Designing a Minibinder Against a Bacterial Hydrogenase Maturation Protease

Target protease sequence: MVRVIGVGNPDREDDAAGIEAVRRLAAHGHPGVEARVCRPDPDDLLTAMMGAARVIVVDAMAAGTDPGTVVRIDATAAPVPAELFRGSTHGLGVAEAVELARHLGVMPRSLVIYGIEGRNYRFGKPLSRDVSFAVEQVVDRIEHEAAEAA

Starting minibinder sequence, 91 residues: QDDAADADDEEEEKRRKKLKELFKKVKDKAEKYLEENREEGDDDGEDEELEELEQLFERVINSPESDIEDLLKFLRMFIKMKYKREERARR

Co-folded model of the target and the binder:
Amino acid sequence: MVRVIGVGNPDREDDAAGIEAVRRLAAHGHPGVEARVCRPDPDDLLTAMMGAARVIVVDAMAAGTDPGTVVRIDATAAPVPAELFRGSTHGLGVAEAVELARHLGVMPRSLVIYGIEGRNYRFGKPLSRDVSFAVEQVVDRIEHEAAEAA
Amino acid sequence: QDDAADADDEEEEKRRKKLKELFKKVKDKAEKYLEENREEGDDDGEDEELEELEQLFERVINSPESDIEDLLKFLRMFIKMKYKREERARR
Repeated sequence: MVRVIGVGNPDREDDAAGIEAVRRLAAHGHPGVEARVCRPDPDDLLTAMMGAARVIVVDAMAAGTDPGTVVRIDATAAPVPAELFRGSTHGLGVAEAVELARHLGVMPRSLVIYGIEGRNYRFGKPLSRDVSFAVEQVVDRIEHEAAEAA
Repeated sequence: QDDAADADDEEEEKRRKKLKELFKKVKDKAEKYLEENREEGDDDGEDEELEELEQLFERVINSPESDIEDLLKFLRMFIKMKYKREERARR
């Protein structure tokens, strides 16, 4: 069983890449996946990670790379580069929440972060083509990883 | 040159600073959580946990140089109680 946490604000376009990944995972219904959405506040993210041994976080990143770029970070024993997520409107962000989990002693046994680069300049539009394809790749990869650890 | 002890102290101070920054960011949420859950406490076990959380909160806000252990206990307890409440709501 792996818990997948999609981080973001559901009303924003490419900022919703993590939420869209979780929505697709939930629709697939893979028995090894528990999919959840989470606002980007640090206490909410810490709360969402509680009680799970294996956690995958999916969030939009703003690293200045091409839209649709995917980064996978094993955050279990190493810091998450905060600059990858600093461009989000979230305040603390995923990297800081992970370090707080470490300081508080509430880290899961395994923690992976998927970052998906993307921005959209128009409100109310669906995810861009490149970001939608990246979400599909991340979903497929997560389901593969969930099946391997069973 | 024997700077190993100074490096450990500096790292510990960085951790304290980050935990204090987290507390500042969640302070208003914690006050709201305590207010809302005081009205909903039906379980004696939950009432005791809420009372302990409130006492920890008060110690942390009333001490400008609060004990890091009280801060850690408060933050851990706040997150765990929030998790328990959210899991109950999912049922």

The site lies mainly on two helical stretches of the target. One carries the acidic D43 and D44, together with P42, L46 and T47, and the other carries L100, H103 and L104. Target loops add D41, M50, G51 and H90 to L92, and a strand adds R36. The binder meets this surface with its helices 1 and 3.

All structures here are computed, and every effect on binding is a prediction drawn from a modelled interface, not a measurement. Each candidate makes one replacement in the working design, meaning the best binder so far.

1. What does K82→H do in binder helix 3? Result: It is predicted to weaken binding greatly. K82 forms salt bridges with target D43 and D44 and rests against T47, whereas the histidine candidate cannot be placed on the target with confidence. Histidine is shorter and mostly uncharged at neutral pH, so it probably serves this acidic pair poorly. K82 stays.

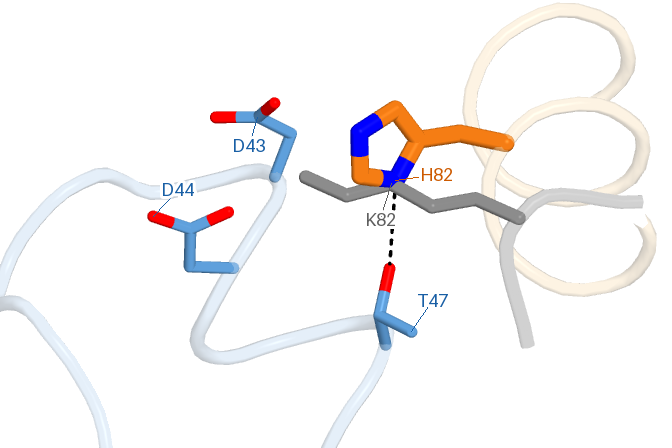
K82→H beside target D43, D44 and T47, with the old side chain in gray, the new one in orange and target residues in blue. In every panel, a dashed line is a polar contact in that particular model; a bond that most other predictions lack is treated as absent in the text.

2. How does I79→L, a turn earlier in helix 3, fare? Result: The candidate is expected to be a stronger binder and becomes the working design. Both side chains touch target D43 and L46, but leucine meets T47 in place of M50. Elsewhere, binder E21 reaches target L92, binder L22 reaches target L46, and binder R76 gains a hydrogen bond to the backbone of target H103. Leucine branches farther from the backbone than isoleucine, which may let both helices settle more snugly.

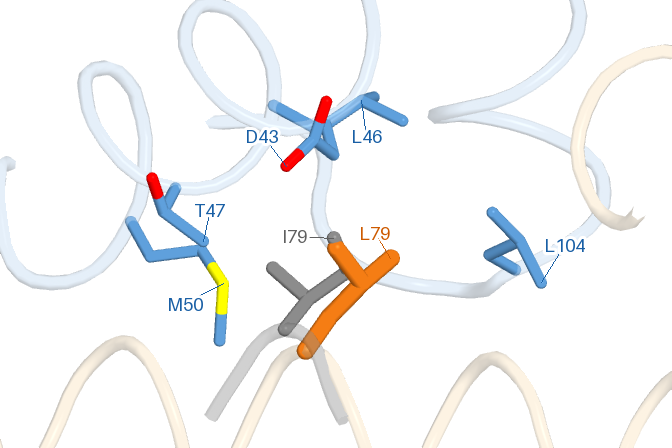
I79→L among target D43, L46, T47, M50 and L104.

3. What follows from L79→A at the same binder position? Result: This replacement is expected to hurt badly. Leucine lies against target D43, L46 and T47, and with alanine no reliable bound arrangement emerges. A lone methyl group is probably too small to fill that space, so L79 is kept.

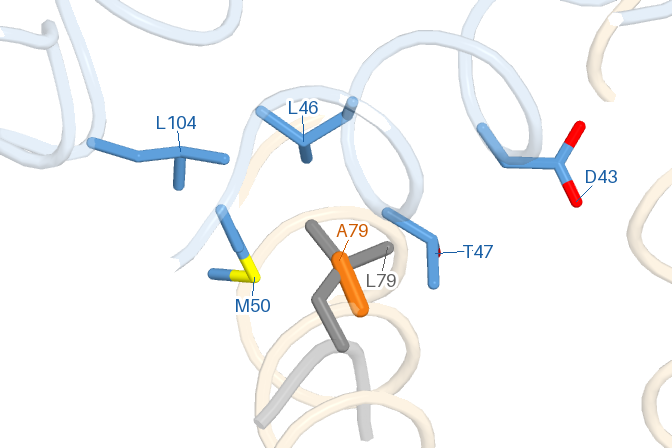
L79→A among target D43, L46, T47, M50 and L104.

4. How does the binder respond to K82→L? Result: It comes out far behind in the prediction. Leucine can form neither lysine's salt bridges to target D43 and D44 nor its hydrogen bond to T47, and the candidate's placement is uncertain. As with histidine, the missing positive charge is a likely cause. The working design retains K82.

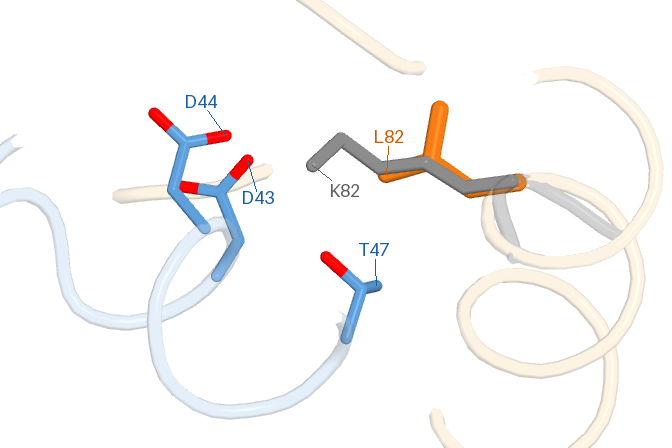
K82→L, laid onto the earlier design's pose, beside target D43, D44 and T47.

5. What is the effect of E87→N, near the end of binder helix 3? Result: It is predicted to impair binding severely. E87 forms a salt bridge with target R36, while the shorter, neutral asparagine finds no lasting partner. Binder L22 also loses touch with target L46. The charge pair appears to secure this end of the helix, and E87 stays.

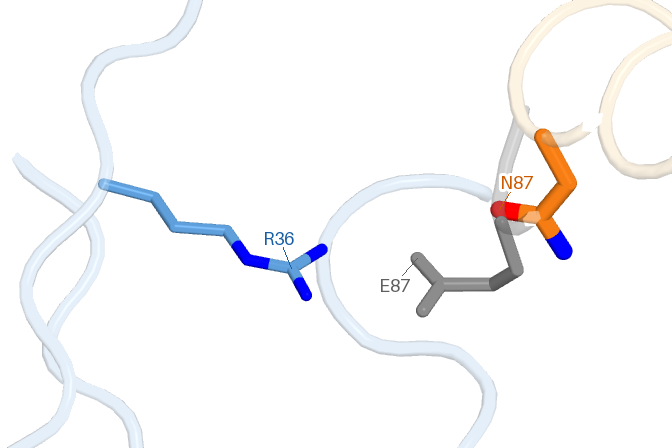
E87→N beside target R36.

6. What happens with K82→R in the binder? Result: Predicted binding is about the same, and lysine stays. Arginine preserves the salt bridges to target D43 and D44 and the hydrogen bond to T47, and adds a hydrogen bond to the D43 backbone. However, binder L79 and Y83 lose contact with target T47, and binder R76 loses its bond to target H103. Taken with histidine and leucine, this suggests that a long, positive side chain is what matters here.

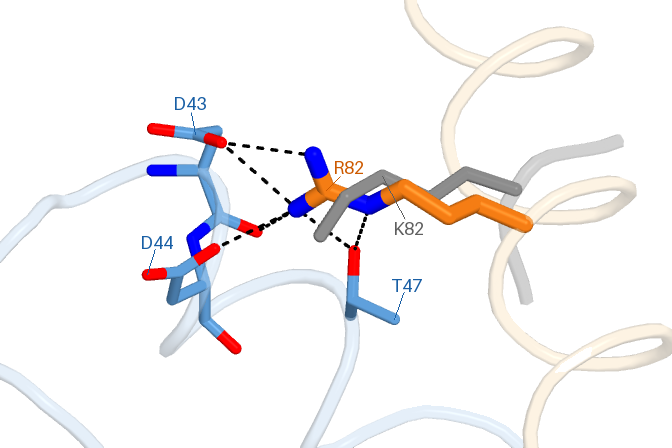
K82→R beside target D43, D44 and T47.

7. Where does K80→R, in helix 3, leave the binder? Result: It comes out roughly level in the prediction and is not adopted. Either side chain only grazes target M50, so this position seems to contribute little directly. Binder E21 loses contact with target L92 at no evident cost.

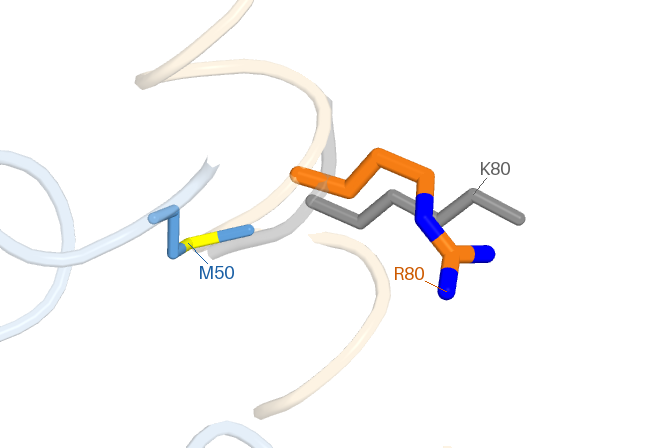
K80→R beside target M50.

8. What does R15→L do in binder helix 1? Result: It is predicted to improve binding and joins L79 in the working design. Leucine lies against target H103, as arginine does. Binder L72 gains contact with target L104, while binder L22 loses contact with target L46. A compact nonpolar side chain may suit the histidine ring and its leucine neighbours better than a long, charged one.

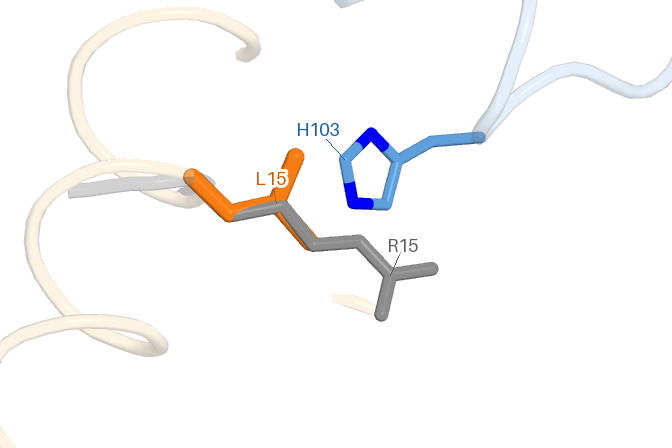
R15→L beside target H103.

9. How does L15→S fare at that binder position? Result: The candidate is expected to be a weaker binder, so L15 stays. Serine still touches target H103 and even forms a hydrogen bond to it, but binder L72 loses its contacts with target H103 and L104. Nonpolar bulk seems to be worth more here than a hydrogen bond that must compete with water.

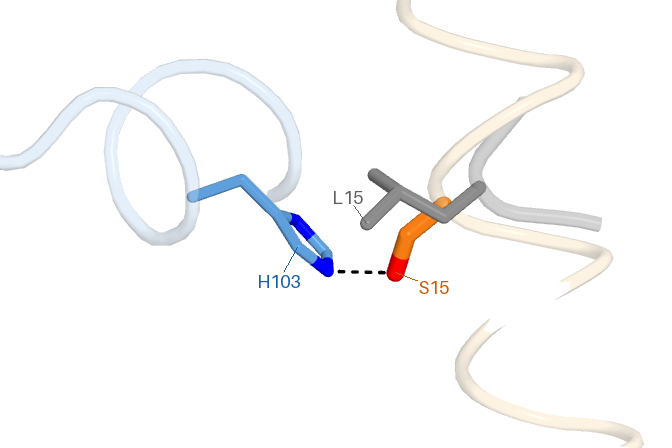
L15→S beside target H103.

10. What comes of D47→A in binder helix 2? Result: It is expected neither to help nor to hurt, and is not carried forward. Neither aspartate nor alanine makes lasting contact with the target, which probably explains why removing the charge matters so little.

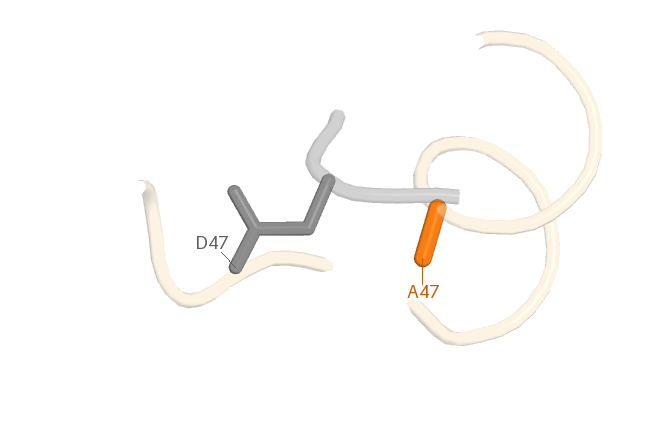
D47→A in the binder, with no target residue close enough to be drawn.

11. How does L72→A, in helix 3, affect the binder? Result: Predicted binding is essentially unchanged, and L72 stays. Leucine touches target H103 and L104, whereas alanine only brushes L104. Binder R76 loses its hydrogen bond to target H103 and its packing against L104, while binder K80 settles against target M50. The contacts of L72 appear dispensable, so they are unlikely to explain the outcomes at binder position 15 on their own.

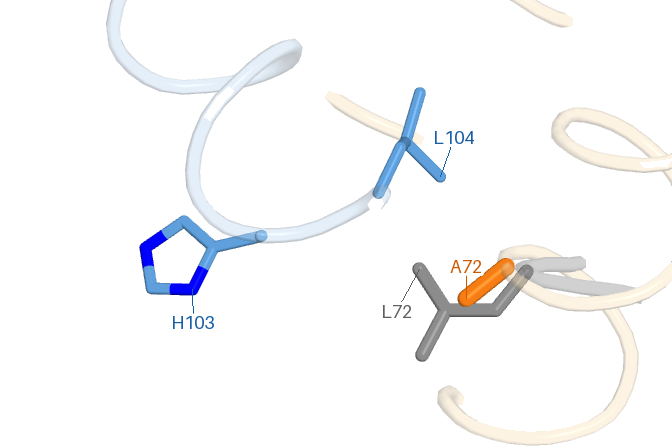
L72→A beside target H103 and L104.

12. What does L79→I, restoring the starting residue, do now that the binder carries L15? Result: It is predicted to weaken binding, and L79 is kept. Isoleucine holds on to target D43 and L46 but not T47. Binder K80 gains contact with target M50, yet binder L72, R76 and Y83 lose their links to target L104, H103 and T47, respectively. Since the two side chains are isomers, the repeated preference for leucine points to shape.

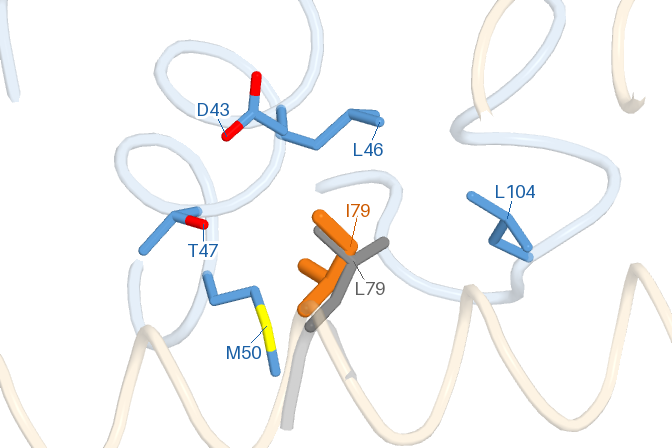
L79→I among target D43, L46, T47, M50 and L104.

13. What is the effect of L19→S in binder helix 1? Result: The candidate is expected to be a much weaker binder. L19 sits against target L100, which serine hardly reaches. Binder L72 also loses target H103, and binder L79 and Y83 lose target T47, although binder K80 gains target M50. The leucine pairing probably buries nonpolar surface and may help position helix 3 as well. L19 stays.

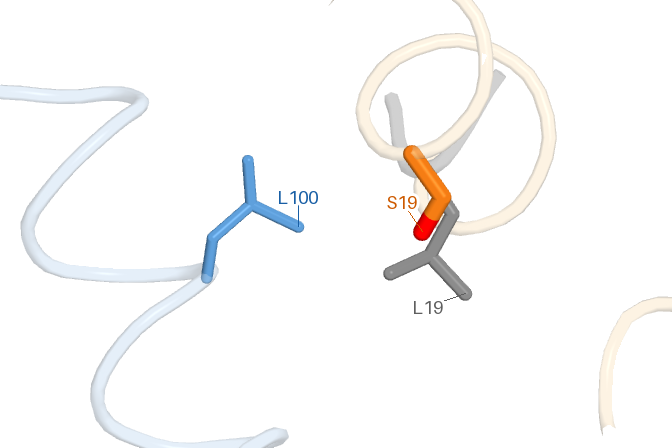
L19→S beside target L100.

14. How does the binder respond to L79→F? Result: It comes out behind in the prediction, so leucine remains. Phenylalanine keeps target D43 and L46 but touches L104 in place of T47. Binder L22 gains target L46, while binder K82 loses its salt bridge to target D43 and its packing against T47. The larger ring may reach across the site at the expense of the neighbouring charge pair.

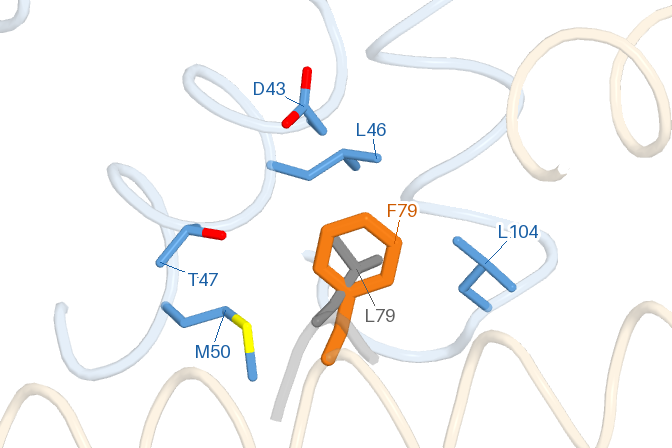
L79→F among target D43, L46, T47, M50 and L104.

15. What happens with Y83→A in binder helix 3? Result: The prediction shows little difference in binding, and Y83 stays. Tyrosine covers target T47, M50 and G51, and alanine still meets T47 and M50. Binder K80 gains contact with target M50, while binder R76 loses its hydrogen bond to target H103. The aromatic ring appears to add little.

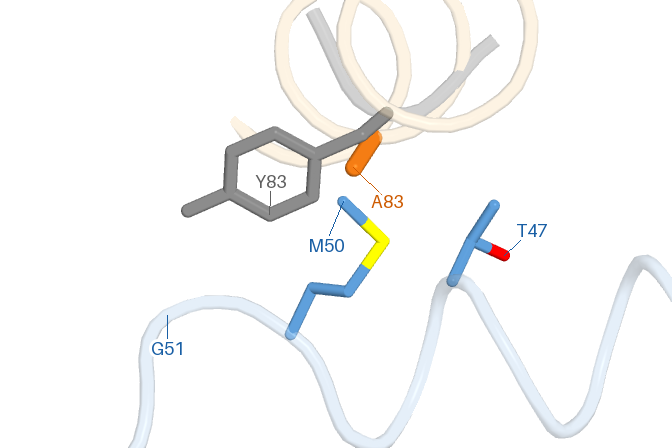
Y83→A beside target T47, M50 and G51.

16. What follows from L75→Q in binder helix 3? Result: It is predicted to impair binding greatly, and L75 is retained. Leucine only skims target L104, yet the glutamine candidate has no dependable placement on the target. That light contact does not explain so large an effect. One possibility is that a polar amide disturbs the nonpolar packing that holds the binder's helices in position.

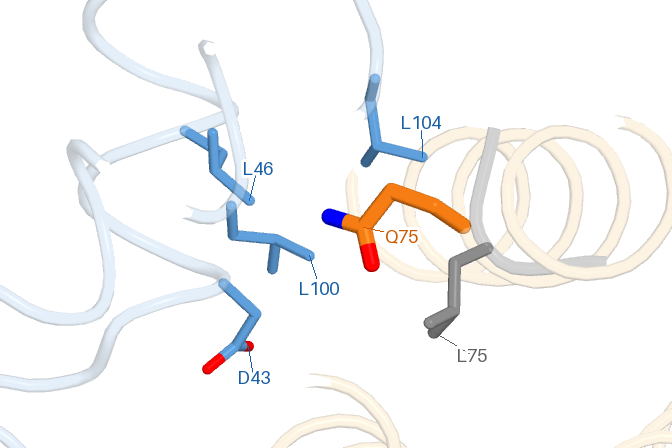
L75→Q with target D43, L46, L100 and L104.

17. Where does K18→A, in helix 1, leave the binder? Result: It is expected to bind about as well as the working design, which keeps K18. Alanine touches target L100 just as lysine does, suggesting that the charged tip is not needed for this contact.

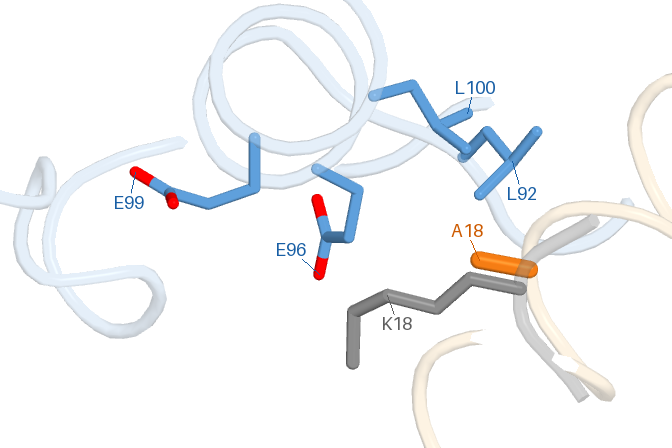
K18→A with target L92, E96, E99 and L100.

18. What does K25→R do in binder helix 1? Result: It is predicted neither to strengthen nor to weaken binding, so K25 stays. Lysine lies along target P42, H90 and L92 and forms a hydrogen bond to the H90 backbone. Arginine keeps that bond but leans on target G91 instead. This loop seems to accommodate either long, positive side chain.

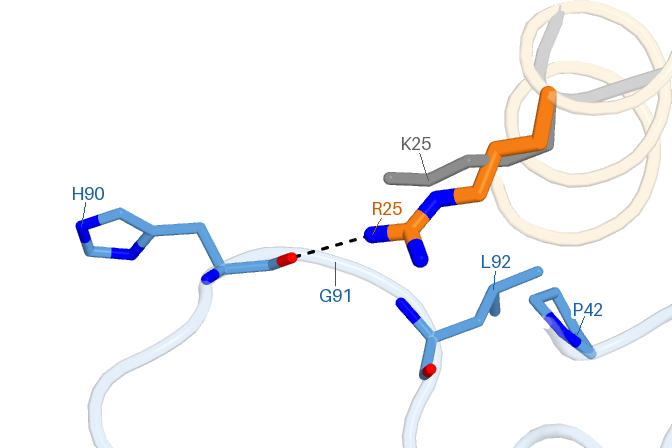
K25→R beside target P42, H90, G91 and L92.

The best design overall carries I79→L and R15→L, and it is expected to be a much stronger binder than the starting design. Its interface is predicted with confidence.

Final minibinder sequence: QDDAADADDEEEEKLRKKLKELFKKVKDKAEKYLEENREEGDDDGEDEELEELEQLFERVINSPESDIEDLLKFLRMFLKMKYKREERARR

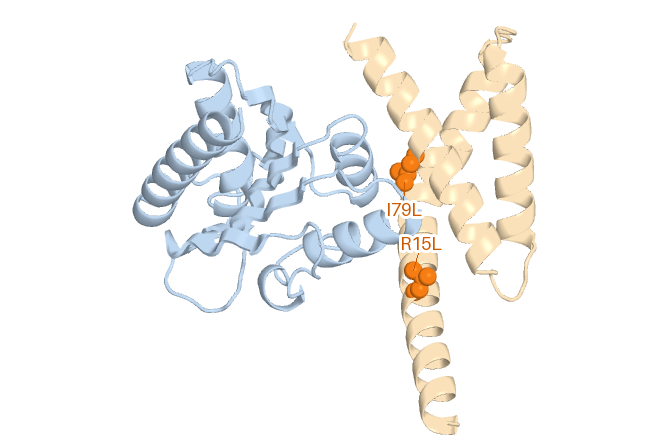
The whole final complex, with the target in pale blue, the binder in pale orange and the side chains from R15→L and I79→L as orange spheres.

Against this target, the predictions favor well-fitted leucines alongside complementary charges. On binder helix 3, they favor leucine at 79 against target D43, L46 and T47, lysine or arginine at 82 facing target D43 and D44, and glutamate at 87 facing target R36. They also favor keeping leucine at binder position 75, despite its light contact. On binder helix 1, they favor leucine at 15 against target H103 and at 19 against target L100.

The replacements to avoid, by the same predictions, are those that remove the charge at binder position 82 or 87, put a polar side chain at 15, 19 or 75, or make 79 smaller, bulkier or branched next to the backbone. Taken one at a time, alanine at binder position 18, 47, 72 or 83 and arginine at 25 or 80 leave predicted binding about the same, so these positions appear to offer the most freedom.